A tryptophan, lying against side chains from two binder helices in the starting model, was the landmark of this site on a bacterial globin-sensor domain. The binder was a 78-residue minibinder. Every structure described here, and every gain, loss or tie, was calculated rather than measured.

Target sequence: MGQDIFAQLVRGISIGKLKTYQIYEGFKVRAHLHKVNTEILRKAVPRFWARLEEGDEDFAKDLAQAVLVSHLDMITAVLDFLGIPHENGFFAKDMDAKPYFTEGWESRVIEKFRSVYPEALLLFYINHLRWEVLGATEAYVSVSPGPA

Starting binder: SRIAEEVLRAFRRMLAAMARAGPISRPFFYLYKGQFRGFVERRLAGDPEALRRVLRIIRREAEEFLREQEEAARRRAQ

Folding the sequences together gives this model.
Amino acid sequence: MGQDIFAQLVRGISIGKLKTYQIYEGFKVRAHLHKVNTEILRKAVPRFWARLEEGDEDFAKDLAQAVLVSHLDMITAVLDFLGIPHENGFFAKDMDAKPYFTEGWESRVIEKFRSVYPEALLLFYINHLRWEVLGATEAYVSVSPGPA
Amino acid sequence: SRIAEEVLRAFRRMLAAMARAGPISRPFFYLYKGQFRGFVERRLAGDPEALRRVLRIIRREAEEFLREQEEAARRRAQ
């Protein structure tokens, strides 16, 4: 999985969402202010790649969260596809969503949406659902699903 | 704690799945690990001692996984 796929994830990051959710500790000066835009983020890809390679844990956490929160359109599409009731990507407090995750749901989501969203982005949300909603003890991982 | 053990088991299964899927670049590995760290912090928010212990273990095992992946790649290149 190469830097070009990584660039696609970074390109999708919403500066507004970073500020709204205060996801900038690992970004620090790089995410500051009104001068950051998608073109600046695209040019930052090699620097972000290098920071990940160095094992900067705070940056990695913030970047992963930034990727996820920047794609509410993908999140709502996935939940709608699975038939899961939600309000803008959030479940009602007392709703049990577990029954909606029938066997094989992860591969069905990837098959449905891989032509619309980067597969790496879909994996980010699939892992979120597995860990936070289902309480799964294992992750769904497809690091480099080759072209079929 | 039970939650800490569940989290460590989840991490180890993630590493096993990655090993079966084939080599992963260090930057992408650390990106996915960063996502998992967010999950760990939320699940162990009420137990700072367990959180520190789990994050330390995860860091050590992540470095070992990458080292083993790199060694295996060198052996195949010979």

That tryptophan was the target's W131. The binder's second helix ran past it, and also faced a hydrophobic pocket around the target's F6, L9 and W49 and a charged patch at E57, D58 and K61. Each variant was compared with the reference, the best design up to that point.

## Variant 1

The binder mutations F28->K and F39->R were computed to be strongly unfavorable. F28 had occupied the pocket and F39 had rested on the target's W131, but the variant could not be placed reliably. Putting charges on these nonpolar surfaces was probably costly, although the two effects could not be separated.

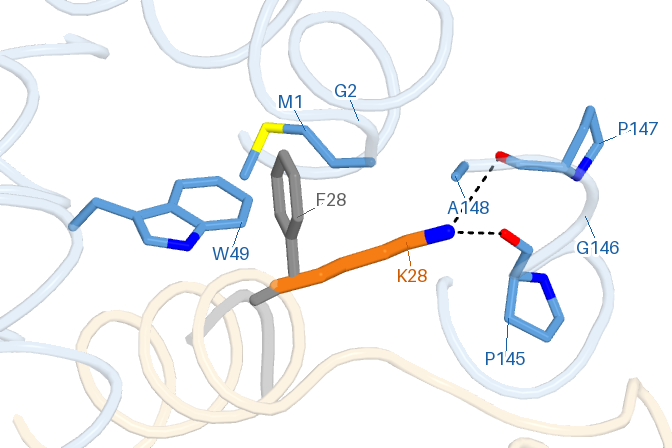
F28->K near the target's G2 and W49, with the old side chain gray, the new one orange and target residues blue. Each close-up shows one of several predicted models, with close polar atoms joined by dashes; only those that persist from model to model count as bonds in the text.

## Variant 2

G34->A scored level with the reference. The added methyl group on the second helix turned a glancing contact into packing against the target's A60 and K61, while the binder's Y30 lost the target's L52. The changes may have cancelled, and glycine stayed.

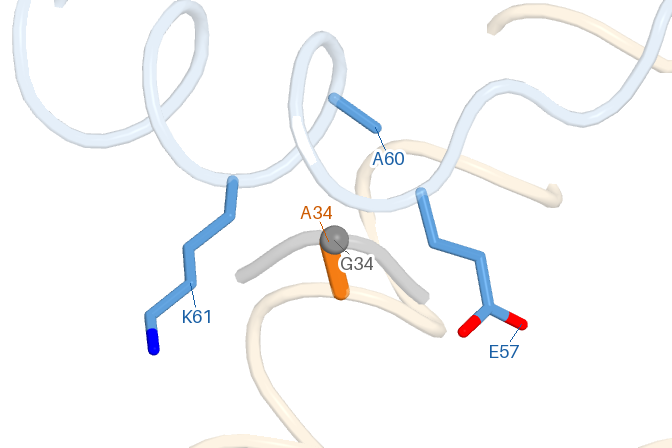
G34->A with the target's E57, A60 and K61.

## Variant 3

With G22->T and K33->Y, predicted affinity was higher, and this became the reference. Loop position 22 made no lasting target contact in either form. On the second helix, a salt bridge to the target's E57 gave way to tyrosine packing against it, and the binder's E41 settled against the target's K61. The tyrosine was the more obvious candidate for the gain, but neither mutation was tested alone.

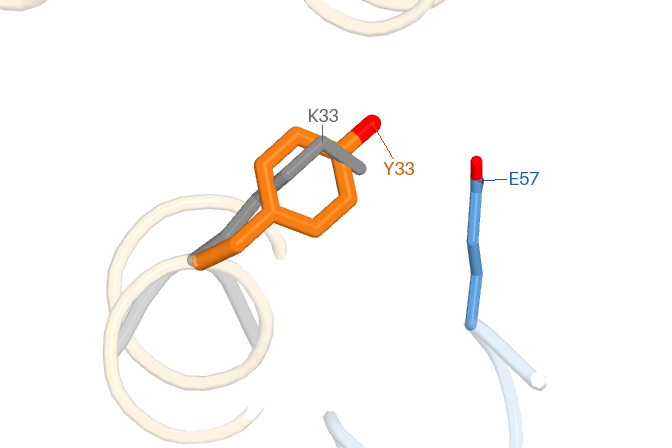
K33->Y beside the target's E57.

## Variant 4

F28->W scored far above the reference and replaced it. The indole kept the phenyl ring's contacts with the target's I5, F6, L9 and W49, reached A120, and hydrogen-bonded to the backbone of G2. Tryptophan presumably filled the pocket better while offering a donor that phenylalanine lacks.

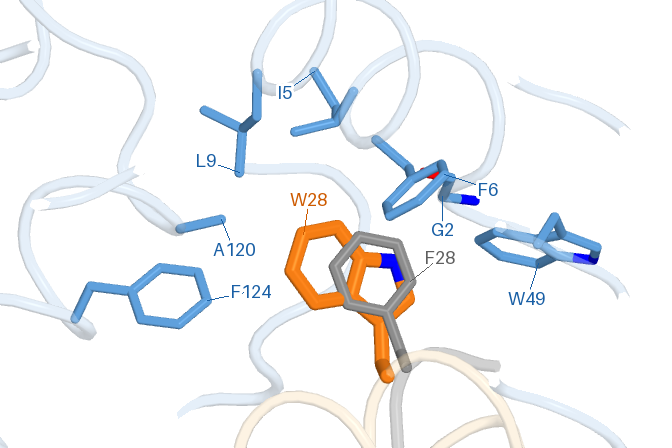
F28->W among the target's G2, I5, F6, L9, W49 and A120.

## Variant 5

R42->T was predicted to be harmful and was dropped. The arginine, on the second helix, had formed a salt bridge with the target's E132. Threonine, short and uncharged, found no stable partner, so the lost ion pair was the likely cost.

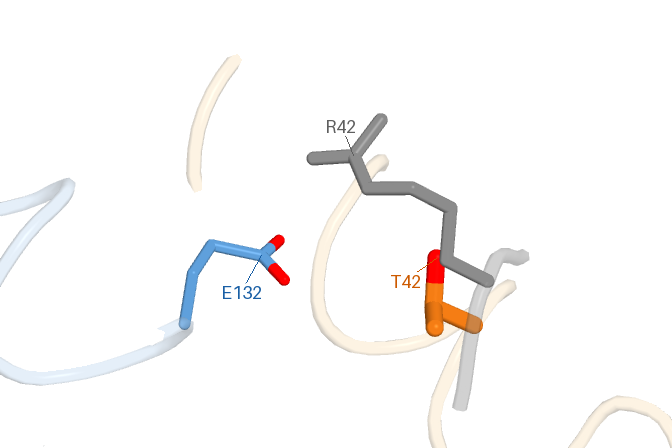
R42->T with the target's E132.

## Variant 6

E6->D together with S25->A was predicted to be harmless but no help, and neither was kept. Position 6, on the first helix, only grazed the target's T137 before and after. Loop position 25 exchanged faint contacts with the target's M1 and W49 for packing on A148. Both seemed peripheral.

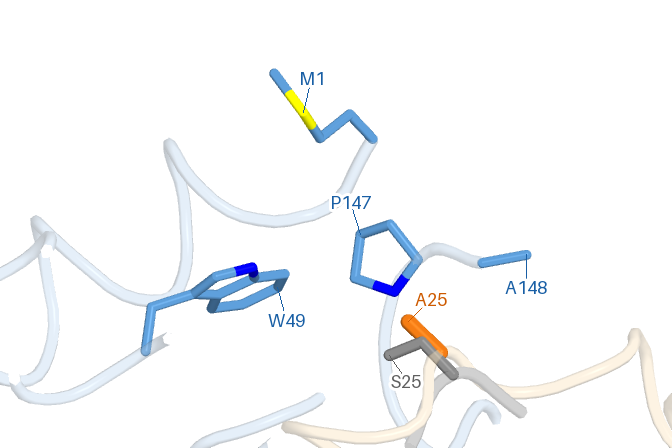
S25->A with the target's M1, W49, P147 and A148.

## Variant 7

Combining P27->Q and Y32->D, both on the second helix, made predicted affinity much lower. Glutamine retained proline's contacts with the target's W49, L52 and E53. Aspartate gave up tyrosine's packing on the target's L123 and F124 and hydrogen-bonded to Y140 instead. The binder's W28 also lost its backbone hydrogen bond, suggesting that this discarded pair disturbed the pocket.

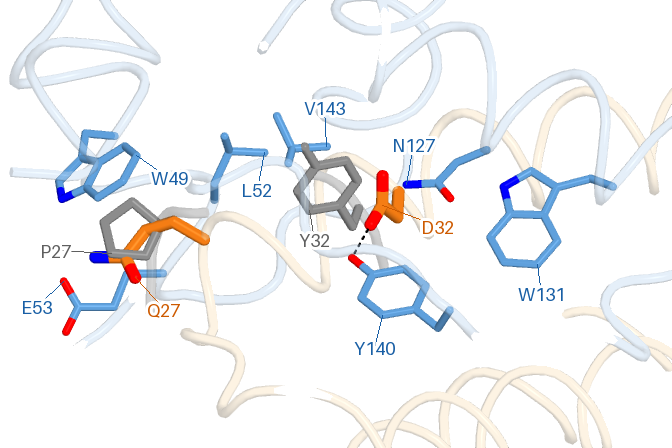
P27->Q and Y32->D with the target's W49, L52, E53 and Y140.

## Variant 8

W28->L scored below the reference, so tryptophan stayed. Leucine only skimmed the target's G2, I5 and L9 and could not make the hydrogen bond to G2. Hydrophobicity alone was apparently insufficient in a pocket that accommodated a large ring.

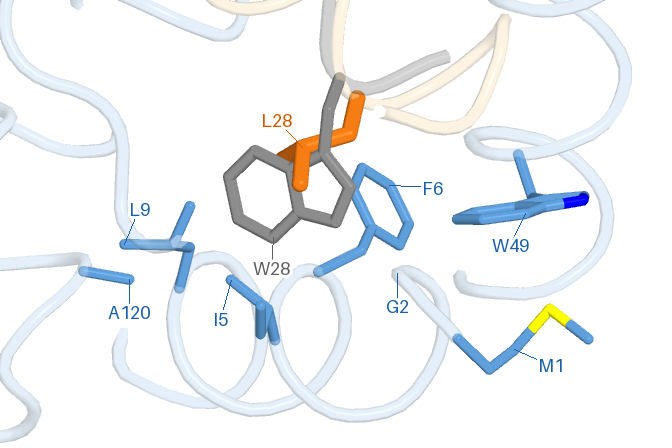
W28->L with the target's G2, I5, F6, L9 and W49.

## Variant 9

P27->E was computed to be highly unfavorable. Proline had nestled against the target's W49, L52 and E53, whereas the variant yielded no trustworthy binding geometry. A carboxylate beside E53 could be repelled, and proline may also have helped shape the start of the second helix.

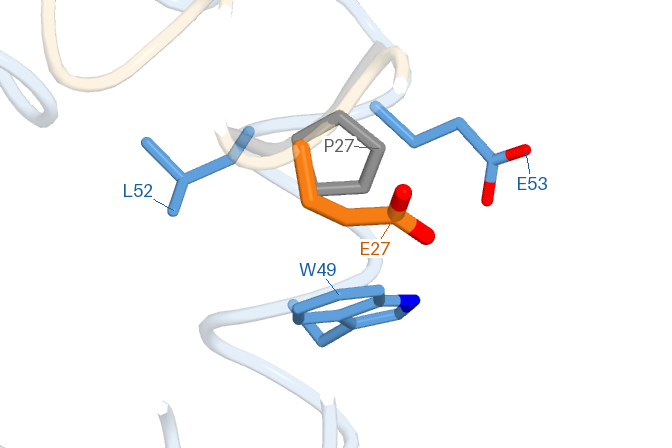
P27->E, laid onto the earlier design's pose, with the target's W49, L52 and E53.

## Variant 10

Predicted affinity was lower with Y32->I. Tyrosine had lain against the target's L123 and F124, but isoleucine merely brushed N127 and W131. The shorter, branched side chain probably could not cover the same surface as a flat ring.

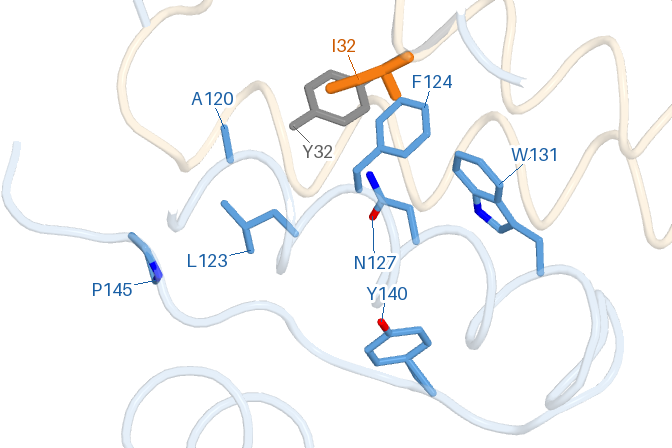
Y32->I with the target's L123, F124, N127 and W131.

## Variant 11

Q35->A, midway along the second helix, was predicted to be helpful and was carried forward. Alanine gave up a hydrogen bond to the backbone of the target's F124 and a contact with N127, but still packed on F124 and W131. The binder's Y32 shifted from the target's L123 to N127 and V143. A small, helix-favoring residue may have fitted well enough to outweigh the lost bond.

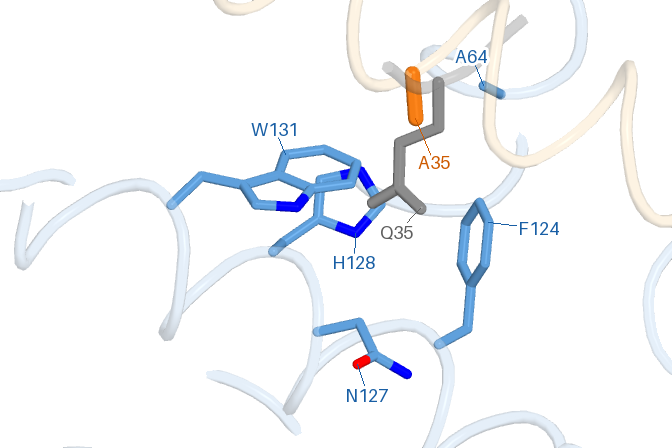
Q35->A with the target's F124, N127 and W131.

## Variant 12

The pair T22->I and R43->Y scored far below the new reference. Position 22 barely reached the target's P147 in either form. At 43, on the second helix, arginine's packing on the target's L134 gave way to a faint tyrosine contact with E132. These modest changes did not explain so large a drop.

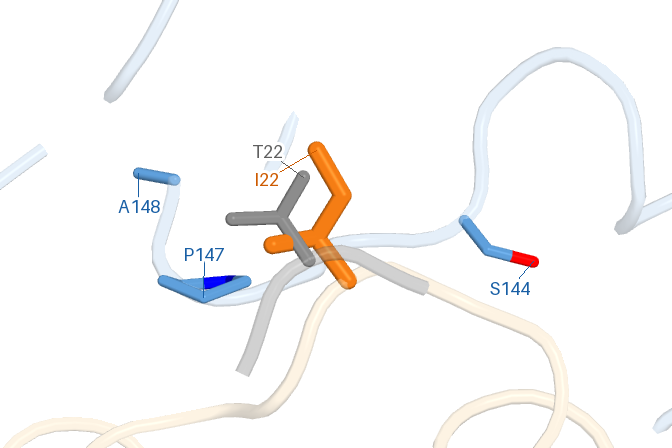
T22->I with the target's S144, P147 and A148.

## Variant 13

Y32->R was predicted to be very harmful. Arginine abandoned the target's F124, N127 and V143 and hydrogen-bonded to the backbone of A148. The binder's A35 also lost the target's F124, and Y33 its hydrogen bond to E57. As with aspartate and isoleucine, the missing aromatic packing was a plausible cause.

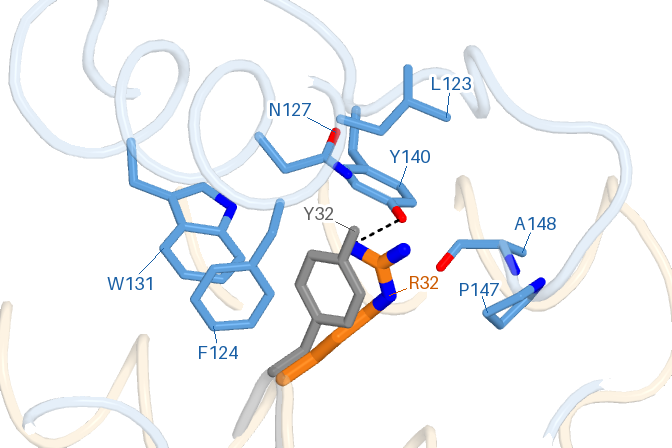
Y32->R with the target's F124, N127 and A148.

## Variant 14

A35->W left predicted affinity far lower. Tryptophan kept alanine's contacts with the target's F124 and W131, added A64 and H128, and hydrogen-bonded to H128. The extra contacts did not account for the outcome, but alanine's advantage over both glutamine and tryptophan suggested that space here was tight.

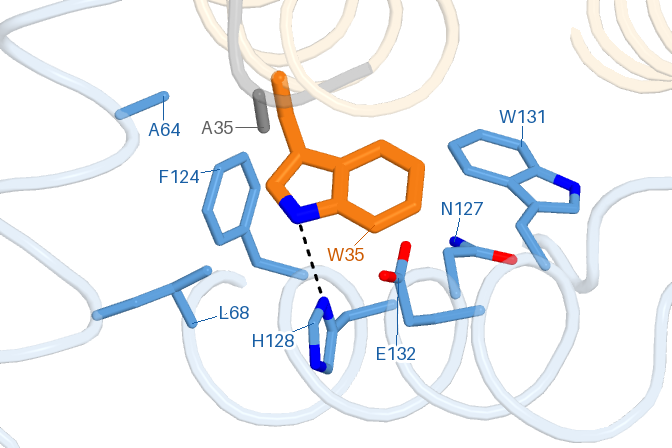
A35->W with the target's A64, F124, H128 and W131.

## Variant 15

R9->P with R43->M was computed to be unfavorable. Position 9 had no persistent target contact either way, though proline could have distorted the first helix. Methionine lost arginine's packing on the target's L134. Either mutation might have been responsible, and neither was retained.

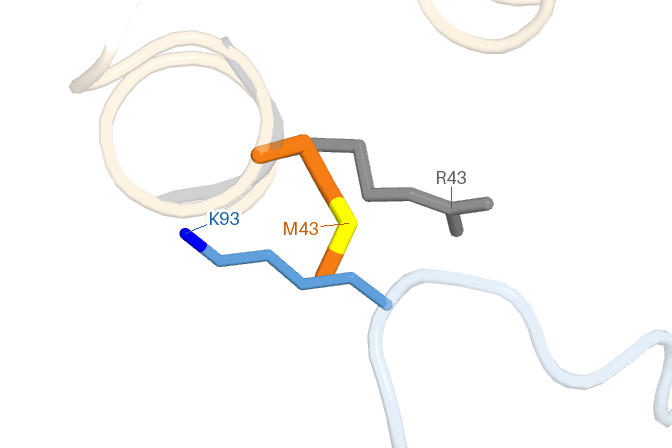
R43->M with the target's K93, the old binder laid onto the new pose.

## Variant 16

A17->S and Q69->M together left predicted affinity essentially unchanged, and the reference stood. Serine, on the first helix, gained packing on the target's A139 and Y140 and a hydrogen bond to the Y140 backbone. Position 69, on the third helix, remained out of contact. The new bond may only have repaid the cost of displacing water.

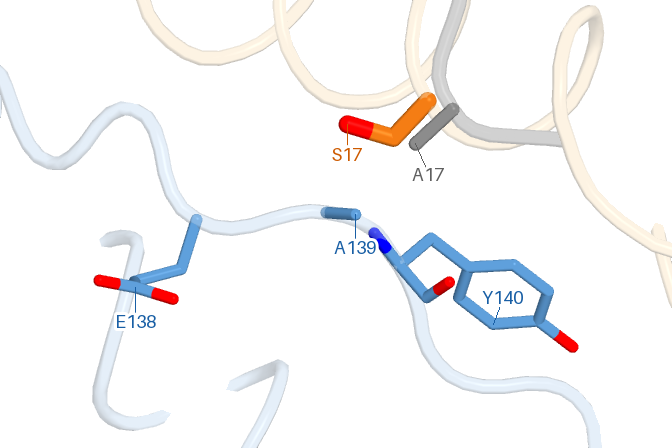
A17->S with the target's E138, A139 and Y140.

## What the target wants

The best design was variant 11, carrying G22->T, F28->W, K33->Y and Q35->A. It scored far above the start, with a confidently modelled interface.

Final binder: SRIAEEVLRAFRRMLAAMARATPISRPWFYLYYGAFRGFVERRLAGDPEALRRVLRIIRREAEEFLREQEEAARRRAQ

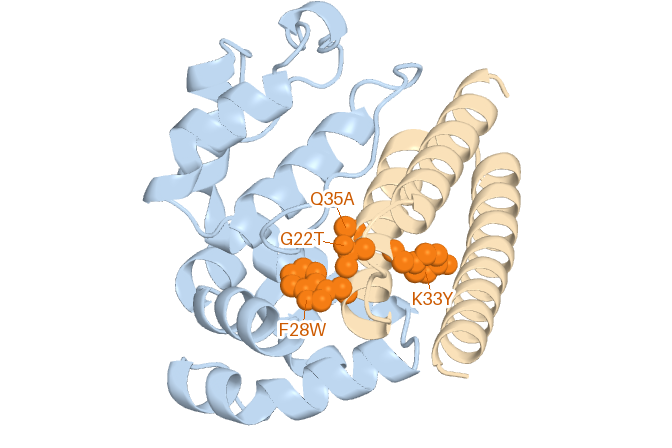
The final complex, with the target pale blue, the binder pale orange and side chains that differ from the start as orange spheres.

The predictions favored an interface carried by the binder's second helix. At its center were tryptophan at 28, filling the pocket and bonding to the target's G2, proline at 27 against the target's W49, and tyrosine at 32 with a small residue at 35, both against the target's F124. The binder's L31 added hydrophobic packing, while M14, F36 and F39 covered the target's W131, though none of these was tested alone.

Around this core, the models favored arginine at 42 for the target's E132. The binder's Y33, R37 and R59 met the target's E57, and R43 lay on L134, with their individual contributions unresolved. The predictions argued against charge at 27 or 32 (and possibly 28 or 39), aliphatic replacements for the rings at 28 and 32, and bulk at 35. Extra hydrogen bonds alone did not reliably raise predicted affinity.